# Mutating a minibinder against a Mesorhizobium regulator

The target is a winged helix-turn-helix transcriptional regulator from an unclassified Mesorhizobium.

Target sequence: MLPCRICGRSTVVALAEEDRSEKLPSYAASAAGLLAAMGNEKRLLSLFIMAKGEIRVRDLAFRVGLSQPALSQHLVMLRKFDLVAKRRERNTTFYSCTDRALKLIQLLERWVENDMLSDLNP

Starting binder: NELIEAAEKAVSQRPDYEVVAPRENSDDGMFEYTLRNKEDGREVAVVANSETNTLEFALEDDDDEYVFPIEKSSDLEERIEEAFKEFLELVEQ

The two are predicted to dock like this:
Amino acid sequence: MLPCRICGRSTVVALAEEDRSEKLPSYAASAAGLLAAMGNEKRLLSLFIMAKGEIRVRDLAFRVGLSQPALSQHLVMLRKFDLVAKRRERNTTFYSCTDRALKLIQLLERWVENDMLSDLNP
Amino acid sequence: NELIEAAEKAVSQRPDYEVVAPRENSDDGMFEYTLRNKEDGREVAVVANSETNTLEFALEDDDDEYVFPIEKSSDLEERIEEAFKEFLELVEQ
Repeated sequence: MLPCRICGRSTVVALAEEDRSEKLPSYAASAAGLLAAMGNEKRLLSLFIMAKGEIRVRDLAFRVGLSQPALSQHLVMLRKFDLVAKRRERNTTFYSCTDRALKLIQLLERWVENDMLSDLNP
Repeated sequence: NELIEAAEKAVSQRPDYEVVAPRENSDDGMFEYTLRNKEDGREVAVVANSETNTLEFALEDDDDEYVFPIEKSSDLEERIEEAFKEFLELVEQ
């Protein structure tokens, strides 16, 4: 019998340590922001296209069906979370995915396995 | 909202441009509208973003980005007018 004692009642101490591992409030807010930044069809489409290579902002806007400044503002929201990189050359602007975005896209593709895409398929 | 109204008011005071079609999109605090130069018909797309406090302009034949921070201040209309003037100086000669 023991041991109850085991009791560890020091268990109380263990519980305190478990409390210290909970960072959910801070983590949840950050994660929610990131998910909100990705939770837009045009932004997701933009990320998928940029994952295949760097592209001029005008060409990306055309492909996703947005005006160039509307796309640019969507890209600002993605840059806020380090999902896209911007490069200027004279009067031309290029965008590409960051490593972070590539990893998130790969995770999304694995997780949804086309079931979600079939619901969006016209 | 406040940024959108100020933007429309500032550009409507220009004799050389007209507001063609405001488009409301409140998904992410972005609102787009189009200005048209009365003389040559060239259009300028304008997006006001209340989440980033920015105003952006684009011409159809120029794929550079013209982004202007417009922080909340005592005179949003004047700040927006200054941004539009600066944009025009950058793209018109």

All structures and binding effects here are computed rather than measured, and may be mistaken.

## A58Q/Y66L

Binder A58 and Y66 sit on neighbouring strands, with no contacts we can assign because the starting design has no reliable pose. With A58Q/Y66L, the complex is predicted to be less stable. The placement stays uncertain, so there is no structural explanation to offer.

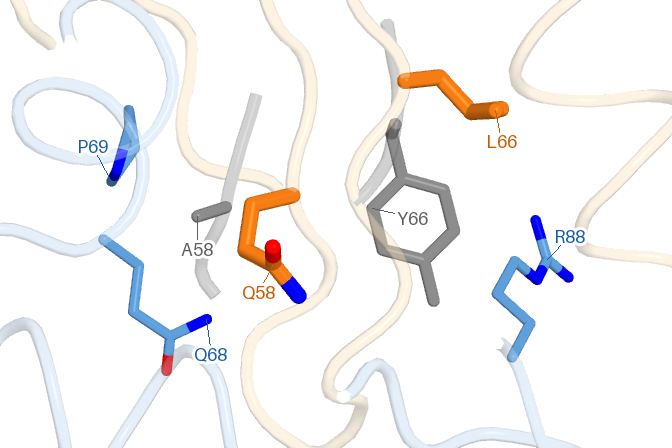
A58Q/Y66L near target Q68, P69 and R88, with old side chains gray, new ones orange and target residues blue. The close-ups each come from a single predicted structure, whose polar contacts are dashed; only those that persist from model to model count as bonds in the text.

## A58I/D64S

This design puts a branched hydrophobe at binder A58 and removes the charge of loop residue D64, neither of which has known partners. For modelled binding, the pair is harmful. Again no dependable pose emerges.

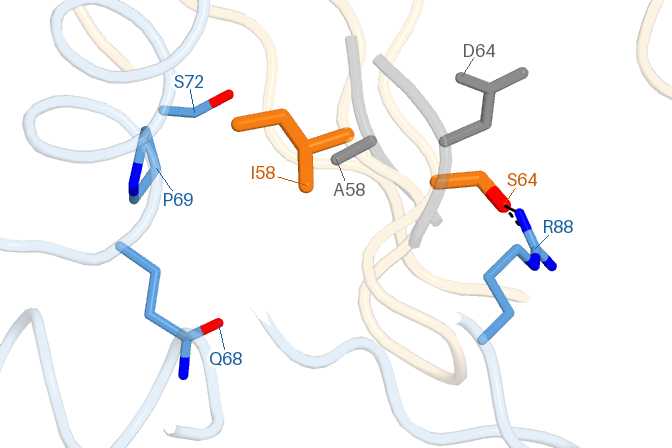
A58I/D64S near target Q68, P69, S72 and R88, with the old binder laid onto the new pose.

## E65F/V67R

Binder E65, in the same loop, becomes aromatic, and V67 on the following strand becomes positively charged. Their original contacts are unknown. Predicted binding suffers, and without a credible pose we cannot say why.

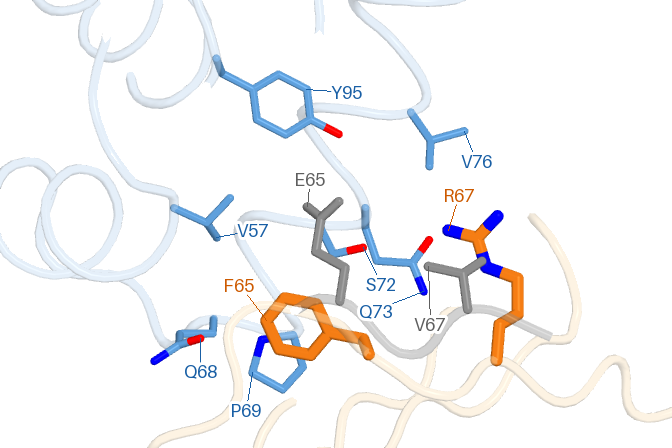
E65F/V67R near target V57, S72, V76 and Y95.

## E60Y/D63L

Binder loop acids E60 and D63, also without assignable contacts, give way to greasier side chains. The complex is expected to be less stable. The binder still finds no definite position, and the starting design remains the running best.

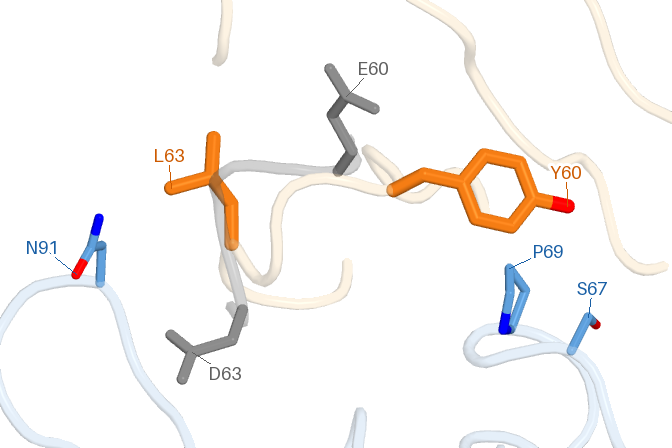
E60Y/D63L near target S67, P69 and N91, with the old binder laid onto the new pose.

## E56S

Binder E56, a long acidic strand residue with no established partner, shrinks to serine. For predicted binding, this is highly beneficial, and the design becomes the running best.

A well-defined pose appears, with the binder's sheet against the target helix carrying P69 and Q73. S56 packs on both and hydrogen bonds to Q73 and the P69 backbone. Glutamate is probably too long, and too costly to bury, where a small hydroxyl fits.

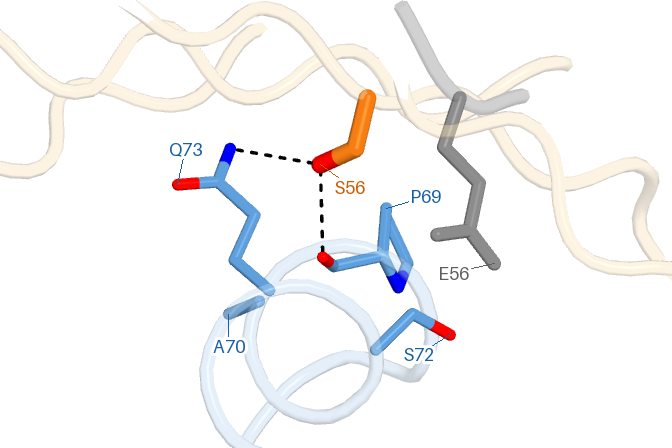
E56S with target P69, A70, S72 and Q73.

## M30Q/E32Q

Both of these binder strand residues become glutamine. M30 lies against target A70, Q73 and H74, while E32 hydrogen bonds to target S67. Modelled binding suffers.

Q32 keeps the S67 bond. Q30 adds hydrogen bonds to H74 and the A70 backbone but stops packing on H74, and binder D63 loses its packing on target V57 and R58. The new bonds may not repay the loss of nonpolar cover, though either mutation could be responsible.

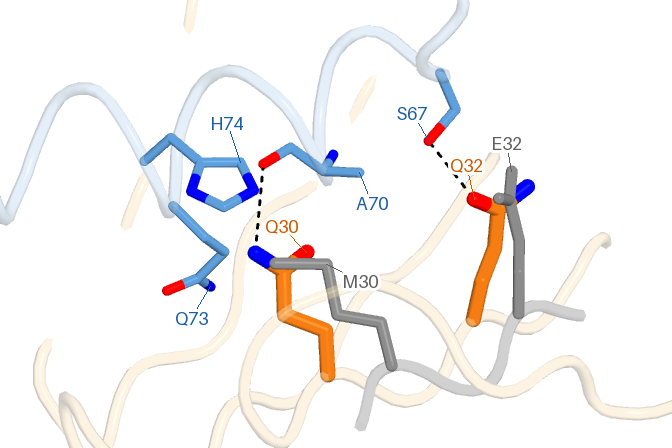
M30Q/E32Q with target S67, A70, Q73 and H74.

## S56I/A58Y

This design enlarges binder S56, which hydrogen bonds to target P69 and Q73, and A58, which rests on target Q68 and P69. The complex is predicted to be far less stable. The pose is no longer reliable, plausibly because extra bulk holds the sheet off the helix and isoleucine cannot replace the serine's hydrogen bonds.

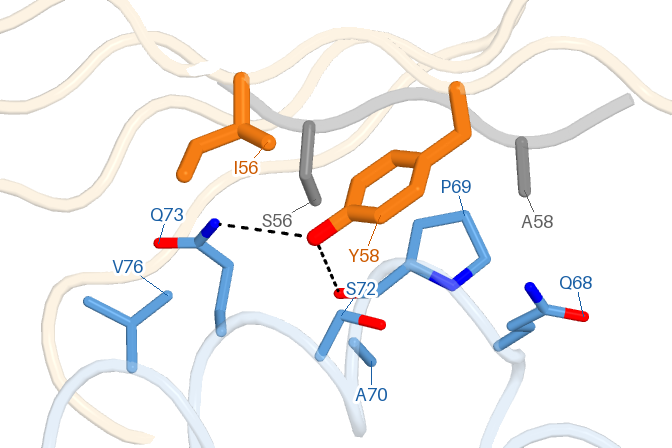
S56I/A58Y near target Q68, P69, S72 and Q73.

## E32L/S56D

Binder E32, the partner of target S67, turns hydrophobic, and S56, against target P69 and Q73, turns acidic. For computed binding, the pair is very harmful. No convincing pose survives. Aspartate echoes the original glutamate, suggesting that position 56 dislikes negative charge, but L32 also gives up a hydrogen bond.

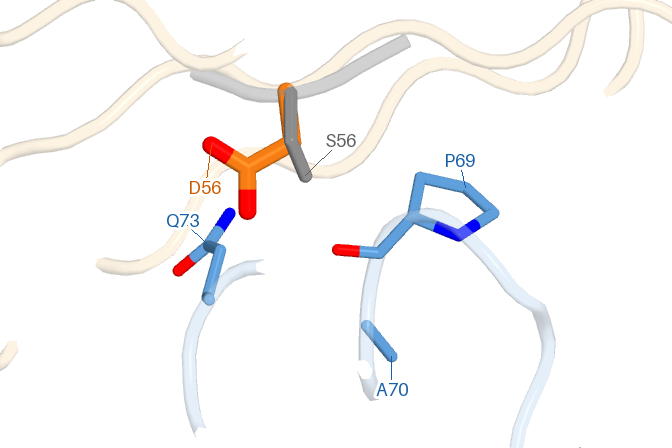
S56D near target P69, A70 and Q73, with the variant laid onto the earlier design's pose.

## F57N/V67I

Binder F57 only grazes target P69, whereas V67 packs on target S72 and V76. Predicted binding suffers badly, and the placement becomes uncertain. Since side chains alternate along a strand, F57 probably faces the binder's core, which asparagine could destabilize. The larger I67 might also crowd the helix.

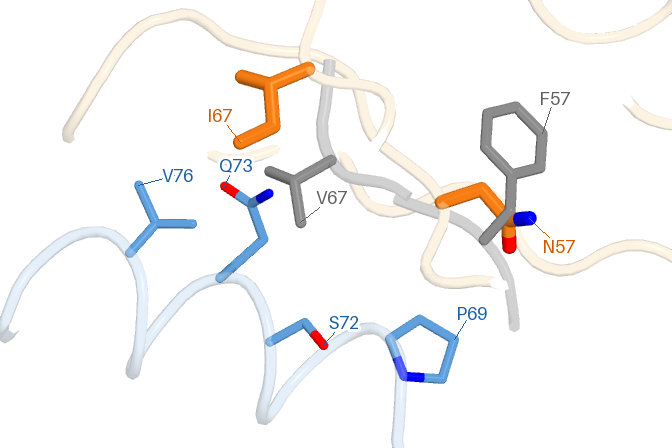
F57N/V67I near target P69, S72, Q73 and V76.

## D62E/E65D

These binder loop mutations change length while keeping charge. The D62 backbone hydrogen bonds to target Q68. E65 forms a salt bridge with target K86 and both packs on and hydrogen bonds to target S72 and Y95.

The complex is expected to be much less stable. With no trustworthy pose left, I can only suggest that D65 falls short of its partners or that E62 reshapes the loop.

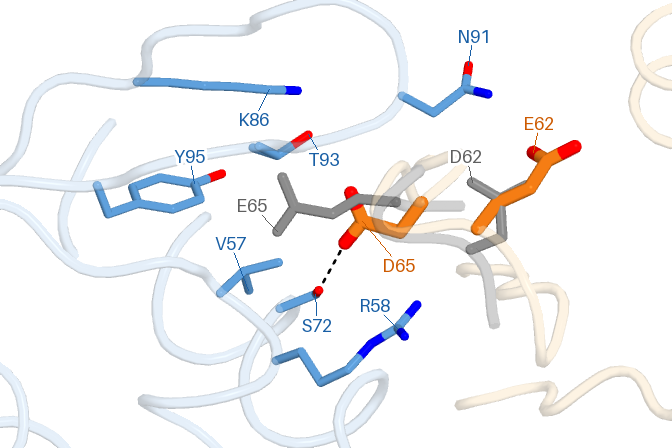
D62E/E65D near target S72, K86, N91 and Y95.

## D63F/E65R

Binder D63 nestles among target V57, R58, T92 and T93, pairing with the R58 charge and the T93 backbone. E65 engages target S72, K86 and Y95. For predicted binding, replacing them with phenylalanine and arginine is very harmful.

The pose shifts, taking F63 over to target Q68, P69 and S72 and leaving R65 without a lasting partner. Both original salt bridges vanish, suggesting that this basic patch prefers acids.

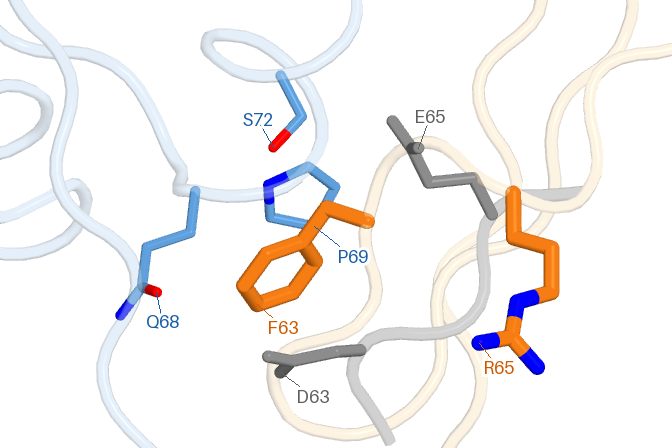
D63F/E65R with target Q68, P69 and S72, the old binder laid onto the new pose.

## D28E/A58Q

Both binder side chains lengthen here. D28 only brushes target N40 and H74, and A58 packs on target Q68 and P69. Modelled binding improves, so both mutations join E56S in the running best.

E28 makes no persistent contact, and Q58 keeps the alanine's partners. Binder D27 now engages target H74 and binder E32 packs on target P69, although S56 loses its bond to the P69 backbone. The gain may come from this readjustment, but cannot be assigned to either mutation.

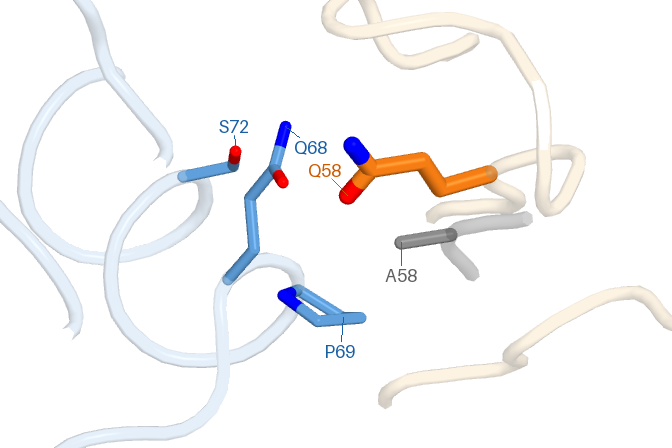
A58Q with target Q68, P69 and S72.

## S26Q/M30L

Binder S26 scarcely reaches target L66 and A70, while M30 covers target A70, Q73 and H74. With S26Q/M30L, the complex is predicted to be more stable, and this design takes over as the running best.

Q26 packs on A70 and hydrogen bonds to the backbone of target S67. L30 keeps the methionine's partners. Glutamine's reach and leucine's lower flexibility could both help.

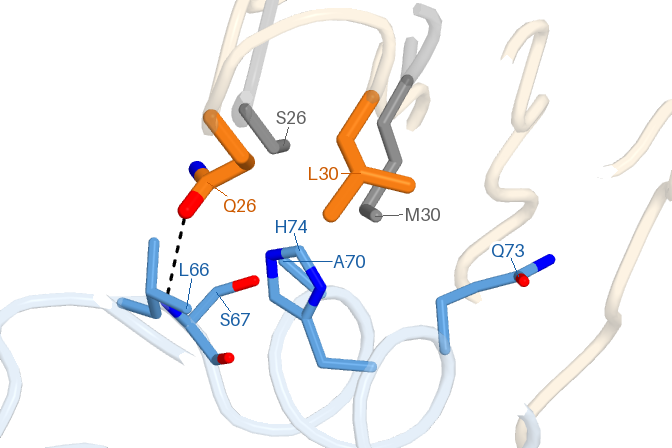
S26Q/M30L with target S67, A70, Q73 and H74.

## E32Y/L55K

Binder E32 hydrogen bonds to target S67 and packs on P69, while L55 has only a glancing contact with target Q73. For computed binding, tyrosine and lysine here are very harmful.

Y32 still lies on P69 but loses the S67 bond, and K55 has no steady partner. The pose shifts, and binder Q26 loses its contacts. The ring may fit poorly, or lysine may disturb the binder's own packing.

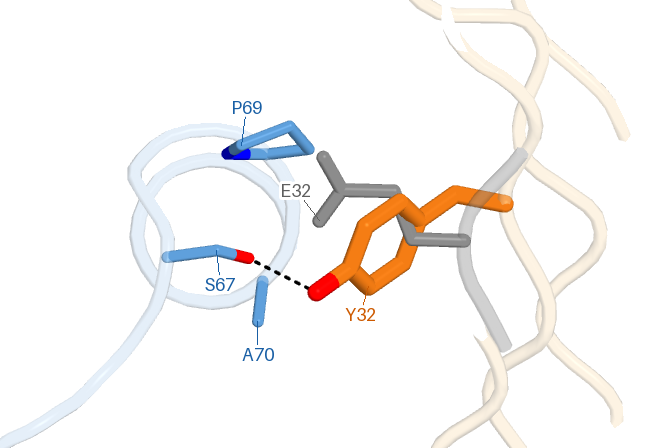
E32Y with target S67, P69 and A70.

## D27S/N49D

This design removes an acid at binder D27, which hydrogen bonds to target N40 and H74, and adds one at N49, which packs on and hydrogen bonds to target Q73. Predicted binding suffers severely, and the pose becomes unreliable. Serine may be too short to bridge N40 and H74, and aspartate lacks asparagine's hydrogen bond donor.

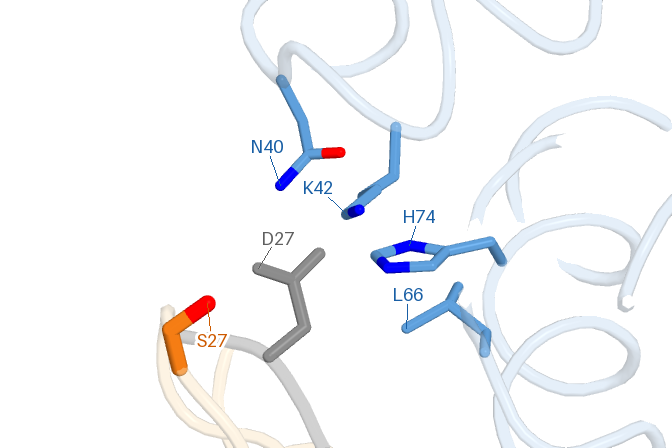
D27S near target N40, K42 and H74, with the variant laid onto the earlier design's pose.

## N49D/E60L

Binder N49, the partner of target Q73, again becomes aspartate, now alongside leucine at E60, which has no consistent contact. The complex is expected to be less stable.

L60 gains packing on target P69, but D49 only skims target R43 and Q73. Binder V47 loses its backbone bond to Q73, and E51 its salt bridge with R43. Weaker contact around Q73 likely outweighs the new packing. The milder decline hints that D27S contributes to the previous one, though neither design isolates it.

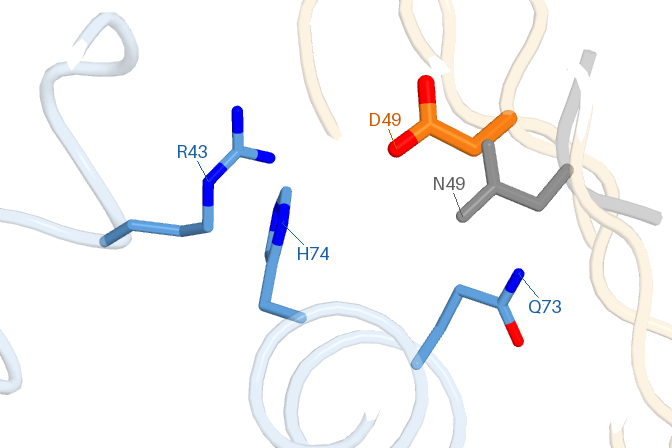
N49D with target R43, Q73 and H74.

## D64S/Y66L

Binder D64 forms salt bridges with target K86 and R88 and a hydrogen bond to T93, whereas Y66 has no regular partner. For modelled binding, this pair is very harmful.

Neither new side chain holds the target, and binder Q26 loses its contacts too. Removing the charge that faces K86 and R88 is the simplest explanation, although Y66 may support the binder's fold.

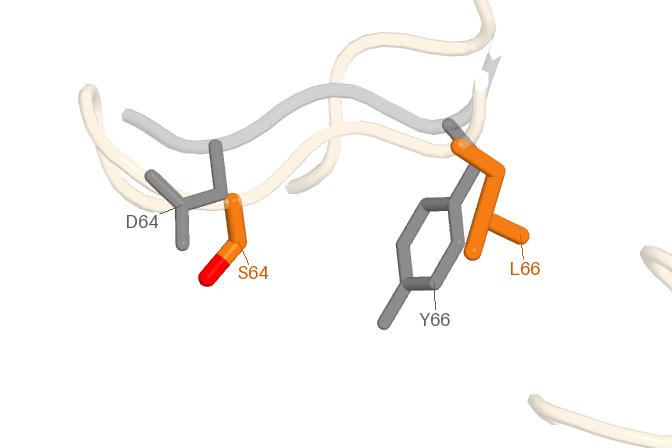
D64S/Y66L, with the old binder laid onto the new pose and no target residue close enough to draw.

## Q26P/L30M

Binder Q26, which contacts target A70 and the S67 backbone, becomes proline. L30, on target A70, Q73 and H74, reverts to methionine. Predicted binding suffers.

M30 keeps the same partners, while P26 loses hold of the target. That points to the glutamine's contacts as useful, though the reversion may contribute.

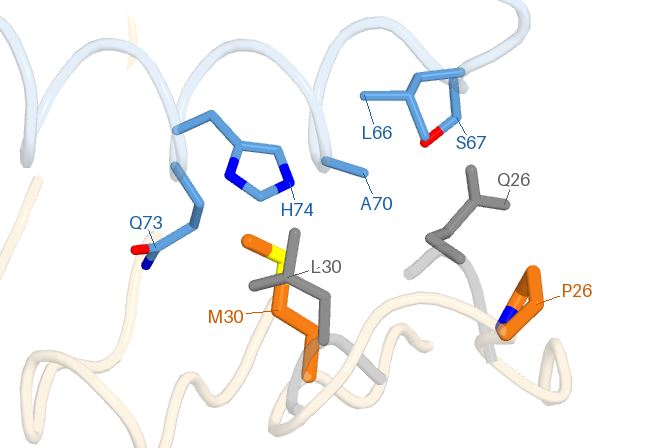
Q26P/L30M with target S67, A70, Q73 and H74.

## S26Q/D28E/M30L/E56S/A58Q

The best design overall carries these mutations. It has a confidently modelled interface and is predicted to bind far better than the start.

Final binder: NELIEAAEKAVSQRPDYEVVAPRENQDEGLFEYTLRNKEDGREVAVVANSETNTLSFQLEDDDDEYVFPIEKSSDLEERIEEAFKEFLELVEQ

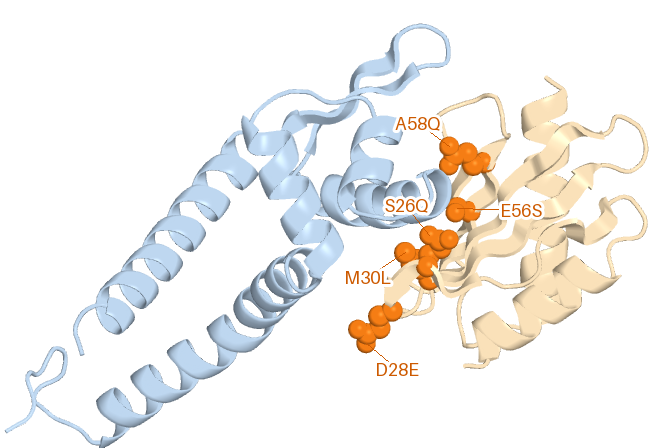
The final complex, with the target pale blue, the binder pale orange and the mutated side chains as orange spheres.

## What this target wants

The predictions favor a sheet fitted closely against target P69, A70, Q73 and H74. The clearest preference, and the only mutation tested alone, is a small, uncharged hydroxyl at binder position 56. It joins binder N49, T54 and the V47 backbone in hydrogen bonding to target Q73.

Evidence elsewhere comes from paired mutations and is more tentative. On the binder, the models favor a nonpolar side chain such as leucine at 30, with polar reach nearby: Q26 and E32 toward target S67, and D27 toward target N40 and H74. They also favor an acidic binder loop from D62 to E65, which in the final model meets target R79, K86 and R88, with D63 tucked against target V57, T92 and T93.

The predictions argue against charge or bulk at binder position 56, an acid at 49, proline at 26, and stripping the loop of its acids. Binder L55, F57 and Y66 are also best left alone: they hardly contact the target, yet every design that changes one is predicted to bind worse.